User: The target is the mitochondrial ATP synthase gamma subunit (ATPC) of Arabidopsis thaliana.

Target sequence: ISTQVVRNRMKSVKNIQKITKAMKMVAASKLRAVQGRAENSRGLWQPFTALLGDNPSIDVKKSVVVTLSSDKGLCGGINSTVVKVSRALYKLNAGPEKEVQFVIVGEKAKAIMFRDSKNDIVLSVTELNKNPLNYAQVSVLADDILKNVEFDALRIVYNKFHSVVAFLPTVSTVLSPEIIEKESEIGGKLGELDSYEIEGGETKGEILQNLAEFQFSCVMFNAVLENACSEMGARMSAMDSSSRNAGEMLDRLTLTYNRTRQASITTELIEIISGASALEAAK

Starting nanobody: EVQLVESGGGVVQPGRSLRLSCAASGFTFSDYAMHWVRQAPGKGLEWIGNIYYSGSTFYNPSLKSLVTISRDDSTNTLYLQMNSLRAEDTAIYYCARLSKYYSWSGTRLSFDYWGKGTLVTVSS

This is the structural model for those sequences.
């Protein structure tokens, strides 16, 4: 192997190290920009969940699994984890009189699930976070989802952000107004709504529908922000590991370069001495 | 291969009713939202309305009282019922399938397949 081949490889590894360090810094900046918003959004839907119920293990006939993933890779296990949870939910909830459908957000889960779940996908959206995320954008997405599915339970699968080294696979469940009303008859939770005077001609059913839609929008907003944070954190960790690995490879290549260079010099000296000996022998 | 074929067009007198059909093949019809769109001579496309696989319908507000969209998933057929037709309803009527795969940053919702259209002429 030539010293030039080793030197060219060293240059390539150094460029990889430089690029991965830059990618780590970009991911860190993006994480700082969105982390506070994700944390602040965690409380938006809790009062509605307390009122409307959130029985995540409820046995229903029609489940829709909303799988949140990234559009870009190099973010560790973020995308494979939500696909695994989504498939587990499918196996638990599908049956002879039970239907499970998928709504996929993000290119990475789409690519994985398209191979074996294509017929169960009712909607797929990519490039959601190409522009900065805000509530209005996510509420339009939530509306698009509601217009395309009928459900007893929507189960949103995402990675809740914990730290740059940890994310928590999470399922948030939003129940249909019909299921909420049925469950509350057992527990009496919706009786608090009956105490309010209805103005403007709205029925209890219309009020419940509006509350469920708002709950879904809020849960989606938090979930999208959480998953974005988890993606950036996982990308930081992956880029840090790649940069360290590149540094270690560079160290090994430096040793190889020095050994190869020394061997080449030694060979050249032997050839010069041999040539000089041949000339003297001729004399 | 996805195909959408409209039928039921023709010449009709003002005030009468007409039902258009769209036969679908080459895909699982019951999984898709379907739309009707029309184009009057010399004008742009005008959205009429849609029907989701759930049966939910939405209409162009200017046409809401005049049209009804339905679907028969057992025959893979989309229907447009039009009532009280006027000369201004003269147009080529298309059925279109809404893609369930879209990019948020591009065309958010897009029609991936269109029929060839059926001409409706309203004249006395």

Model: Every structure and binding outcome here is computed, not measured.

User: With valine in place of the nanobody's Leu98 and threonine in place of Ser99, is binding tightened or loosened?

Model: Seemingly neither: predicted binding is equally poor. The binder has no reliable placement before or after these CDR3 substitutions, so the starting design remains the parent.

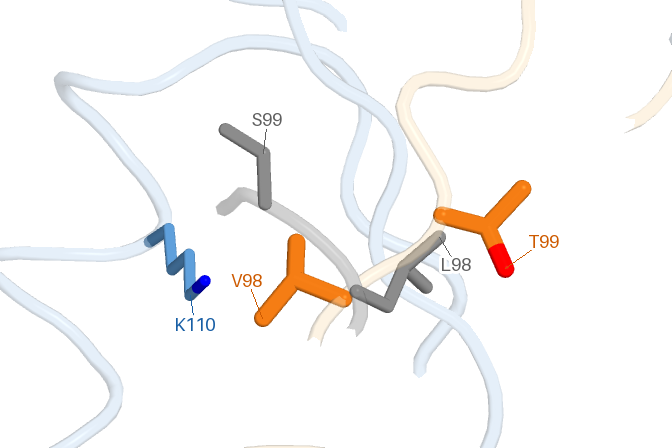
Valine and threonine in place of Leu98 and Ser99 near target Lys110, with the parent overlaid, old side chains gray, new ones orange and target residues blue. In every panel, a dashed line is a polar contact in that particular model; the text follows the consensus of the predictions, so the two can differ.

User: Do arginine in place of Asp31 and proline in place of Ser99 undermine the parent?

Model: No, predicted binding improves. Arg31 in CDR1 makes no lasting contact, and Pro99 in CDR3 only grazes target Leu123, so their contacts do not explain the gain. This variant becomes the parent.

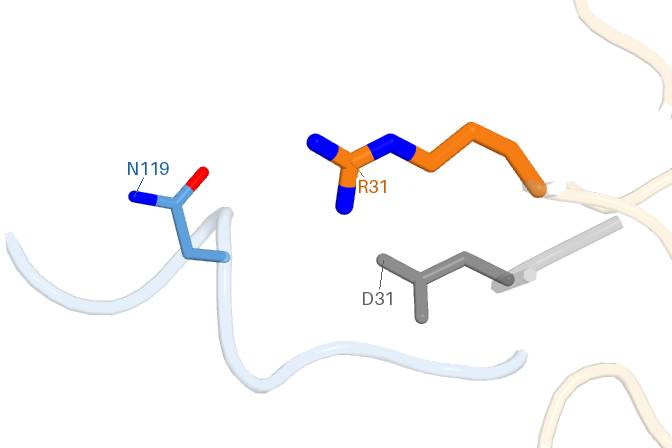
Arginine in place of Asp31, with target Asn119.

User: What happens when the binder carries aspartate in place of Arg31 and proline in place of Thr107?

Model: Modelled binding probably deteriorates, and the parent stays. Arg31 has no steady partner and Thr107 in CDR3 only brushes target Val140, yet the variant cannot be placed reliably. Proline may restrict the loop, but neither substitution is isolated.

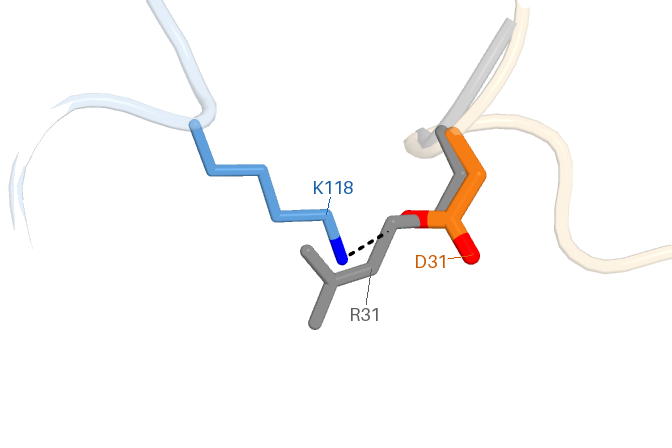
Aspartate in place of Arg31, with target Lys118 and the parent overlaid.

User: With aspartate in place of Arg31 and tryptophan in place of Ala33, is binding tightened or loosened?

Model: Neither, by the look of the prediction. Neither CDR1 residue holds the target in the parent, and the variant's placement is too uncertain to interpret. The parent is kept.

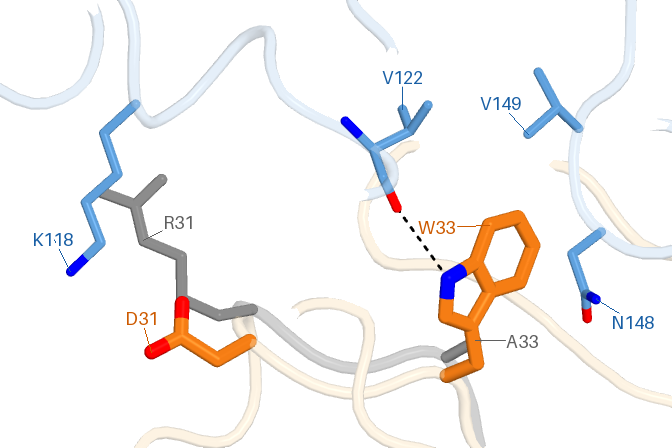
Tryptophan and aspartate in place of Ala33 and Arg31, with target Lys118, Val122, Asn148 and Val149 and the parent overlaid.

User: Do threonine in place of Ala33 and isoleucine in place of Leu98 undermine what the parent does well?

Model: No, they build on it, with a large predicted gain. Unlike alanine, Thr33 rests against target Asn148 and hydrogen-bonds to its backbone. Ile98 keeps leucine's contact with that asparagine, and binder His35 gains a hydrogen bond to it. A small polar network plausibly anchors CDR1, though the substitutions share the credit. Both carry forward.

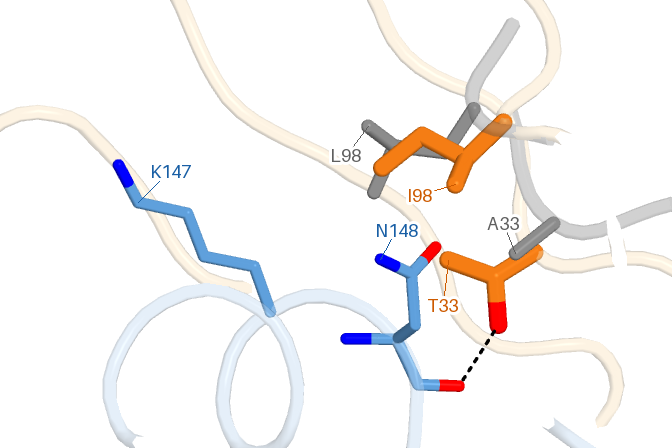
Threonine and isoleucine in place of Ala33 and Leu98, with target Lys147 and Asn148.

User: What happens with aspartate in place of Arg31, serine in place of Thr33 and tyrosine in place of Ile98?

Model: Binding is expected to deteriorate, so the parent stays. Tyr98 reaches beyond target Asn148 to Leu123 and Asp144, but Ser33 loses threonine's hydrogen bond and scarcely meets Asn148. Position 31 remains unengaged. Binder Tyr53 and Lys100 also lose hydrogen bonds to target Glu99 and the Ile121 backbone, and these losses may outweigh the added packing.

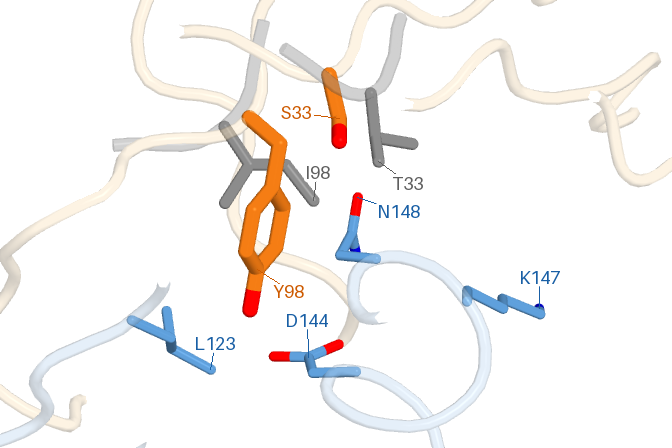
Tyrosine and serine in place of Ile98 and Thr33, with target Leu123, Asp144, Lys147 and Asn148.

User: With tyrosine in place of Ser56, is binding tightened or loosened?

Model: Greatly loosened, the prediction says. Ser56 in CDR2 hydrogen-bonds to target Glu150, whereas the tyrosine variant has no dependable placement. A rigid, bulky ring may fit poorly beside that acidic residue. The parent is kept.

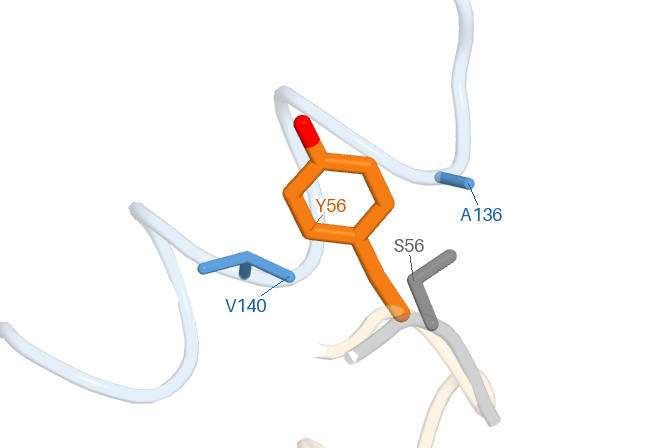
Tyrosine in place of Ser56, with target Ala136 and Val140 and the parent overlaid.

User: Does arginine in place of Tyr53 undermine what the parent does well?

Model: Yes, predicted binding is far worse, and the parent stays. Tyr53 in CDR2 hydrogen-bonds to target Glu99 and Gln101, but with arginine the binder's position becomes uncertain. Despite the nearby acid, a flexible, positive side chain apparently cannot stand in for the polar ring.

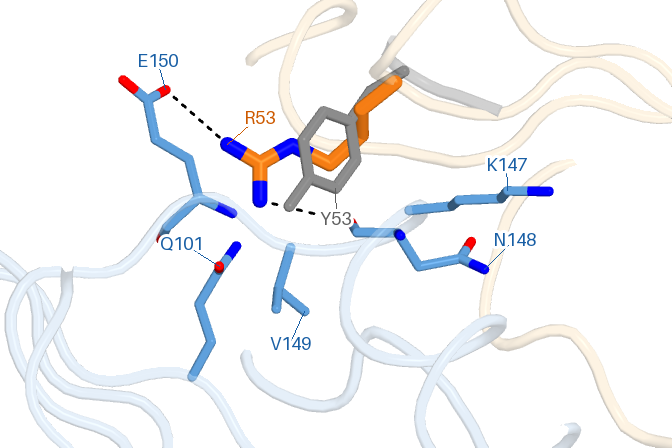
Arginine in place of Tyr53, with target Gln101 and Lys147 through Glu150 and the parent overlaid.

User: What happens when the binder carries arginine in place of Ser56 and phenylalanine in place of Ile98?

Model: Modelled binding improves. Arg56 trades serine's hydrogen bond for packing against target Glu150 and a salt bridge to Glu178. Phe98 keeps the contact with target Asn148 and adds Leu123 and Asp144, suggesting that the ring fills this space better. Binder Trp104 also gains a hydrogen bond to target Gln137, and binder Arg108 settles against target Asp143. This variant becomes the parent.

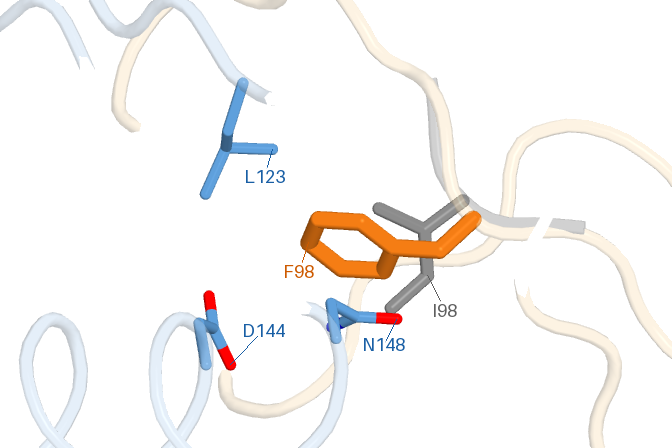
Phenylalanine in place of Ile98, with target Leu123, Asp144 and Asn148.

User: With histidine in place of Arg56, lysine in place of Phe98 and asparagine in place of Ser103, is binding tightened or loosened?

Model: Sharply loosened, as computed, so the parent stays. His56 loses the bridge to target Glu178, while Lys98 forms one with target Asp144 but gives up Leu123. Asn103 in CDR3 keeps serine's hydrogen bond to target Thr126 and adds contact with Glu127. Binder Thr33 also lets go of target Asn148. New polar contacts, including some from binder Arg31 and Tyr52, apparently fail to compensate.

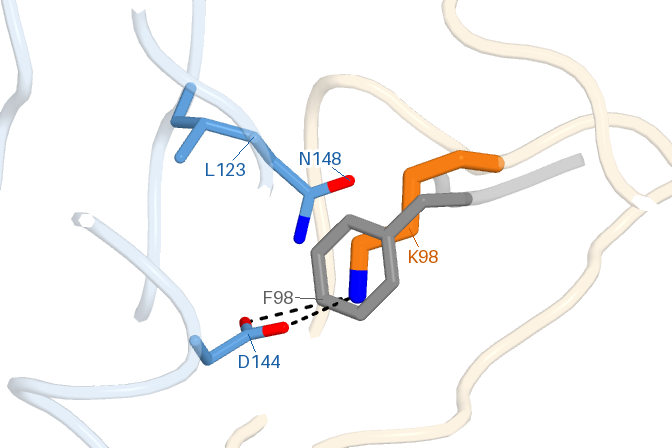
Lysine in place of Phe98, with target Leu123, Asp144 and Asn148.

User: Do aspartate in place of Arg31, serine in place of Arg56 and isoleucine in place of Phe98 undermine the parent?

Model: Yes, the predicted loss is large. Position 31 still has no partner, Ser56 hydrogen-bonds to target Glu150 without reaching Glu178, and Ile98 retains only target Asn148. Binder Arg108 and Leu109 lose packing against target Asp143 and Lys147, so the ring may also support the rest of CDR3. The parent is kept.

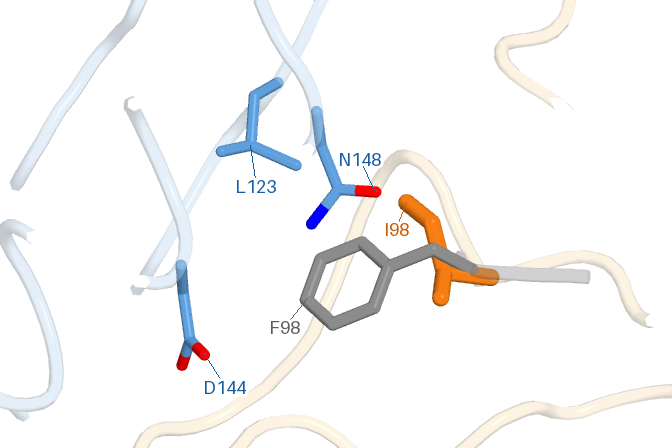
Isoleucine in place of Phe98, with target Leu123, Asp144 and Asn148.

User: What happens with aspartate in place of Arg31 and serine in place of both Thr33 and Arg56?

Model: Predicted binding deteriorates, and the parent stays. Asp31 and Ser56 behave as before. Ser33 touches and hydrogen-bonds to target Asn148, but no longer to its backbone, and the contacts that binder Trp104 and Arg108 gained earlier disappear. Threonine's methyl group may help aim its hydroxyl, although this variant does not isolate it.

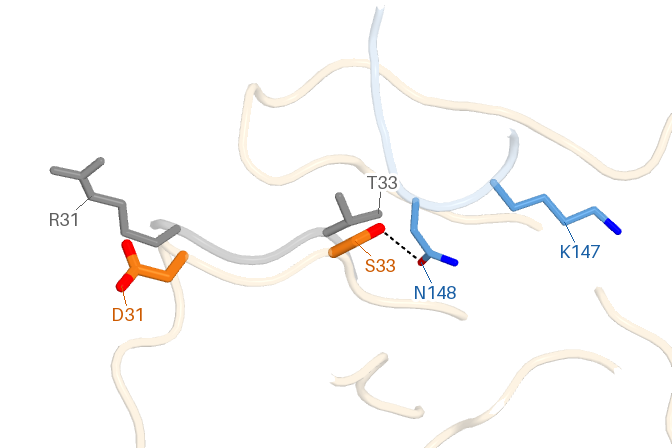
Serine and aspartate in place of Thr33 and Arg31, with target Lys147 and Asn148.

User: With aspartate in place of Arg31, histidine in place of Tyr53 and glutamate in place of Leu109, is binding tightened or loosened?

Model: Slightly loosened, going by the prediction. His53 only skims target Lys62 and Gln101, losing tyrosine's hydrogen bond to the latter. In CDR3, Glu109 gives up leucine's packing against target Lys147 and the bond from its own backbone to target Asp144. Position 31 stays unengaged, and the parent is kept.

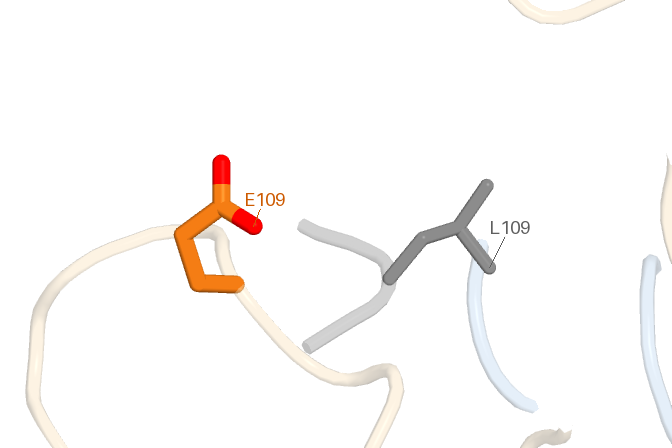
Glutamate in place of Leu109, with the parent overlaid and no target residue close enough to draw.

User: Do aspartate in place of Arg31, serine in place of Arg56 and glutamate in place of Leu109 undermine the parent?

Model: No, the variant is predicted to keep pace, though it does not replace the parent. Asp31 and Glu109 have no steady partners, and Ser56 swaps the salt bridge for a hydrogen bond to target Glu150. The lost contacts seem dispensable. This points to Ile98 and Ser33 as the likelier liabilities in the other variants sharing Asp31 and Ser56.

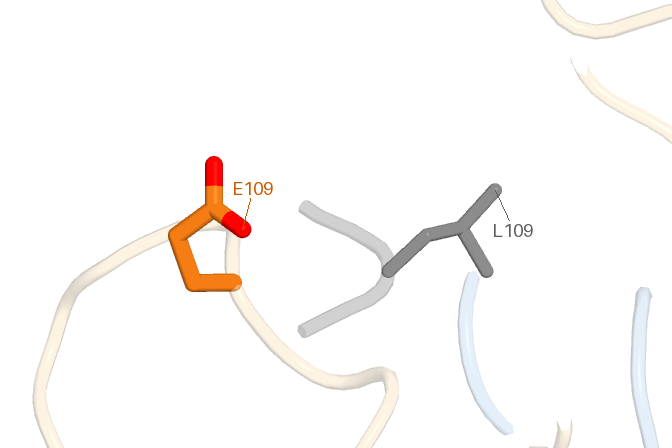
Glutamate in place of Leu109, with the parent overlaid and no target residue near enough to show.

User: Which design is best overall, and what does this target want from a binder?

Model: The best predicted binder is the current parent, far ahead of the start, with Arg31, Thr33, Arg56, Phe98 and Pro99.

Its sequence: EVQLVESGGGVVQPGRSLRLSCAASGFTFSRYTMHWVRQAPGKGLEWIGNIYYSGRTFYNPSLKSLVTISRDDSTNTLYLQMNSLRAEDTAIYYCARFPKYYSWSGTRLSFDYWGKGTLVTVSS

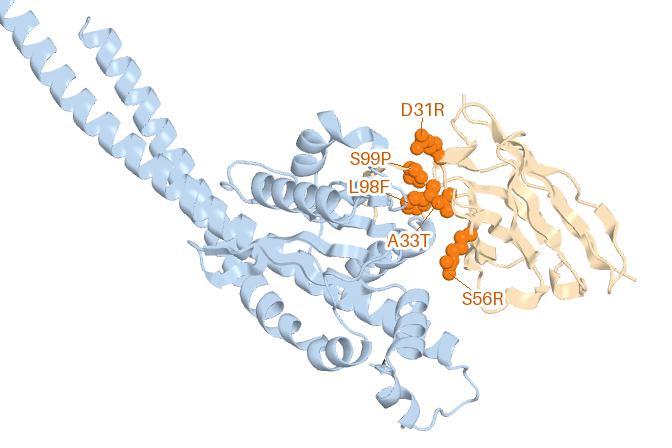
The final complex, with the target pale blue, the binder pale orange and side chains differing from the start as orange spheres.

The predictions favor a binder that surrounds target Lys147 and Asn148. Threonine at 33 hydrogen-bonds to the target backbone, phenylalanine at 98 spans target Leu123, Asp144 and Asn148, and binder His35, Trp47, Tyr52 and Phe58 pack around the lysine. In CDR2, they favor tyrosine at 53 facing target Gln101, and arginine or serine at 56 beside target Glu150.

In the modelled CDR3, Lys100, Tyr102 and Trp104 pair backbone to backbone with the target strand at Ser124 and Thr126. Binder Tyr101, Tyr102 and Trp104 cover hydrophobic target residues, including Phe114, Val125 and Leu141, though no variant tests these positions.

The predictions disfavor arginine at 53 and tyrosine at 56 most directly. Combined substitutions also argue against serine at 33 and against trading Phe98 for isoleucine or lysine, even when lysine offers a salt bridge.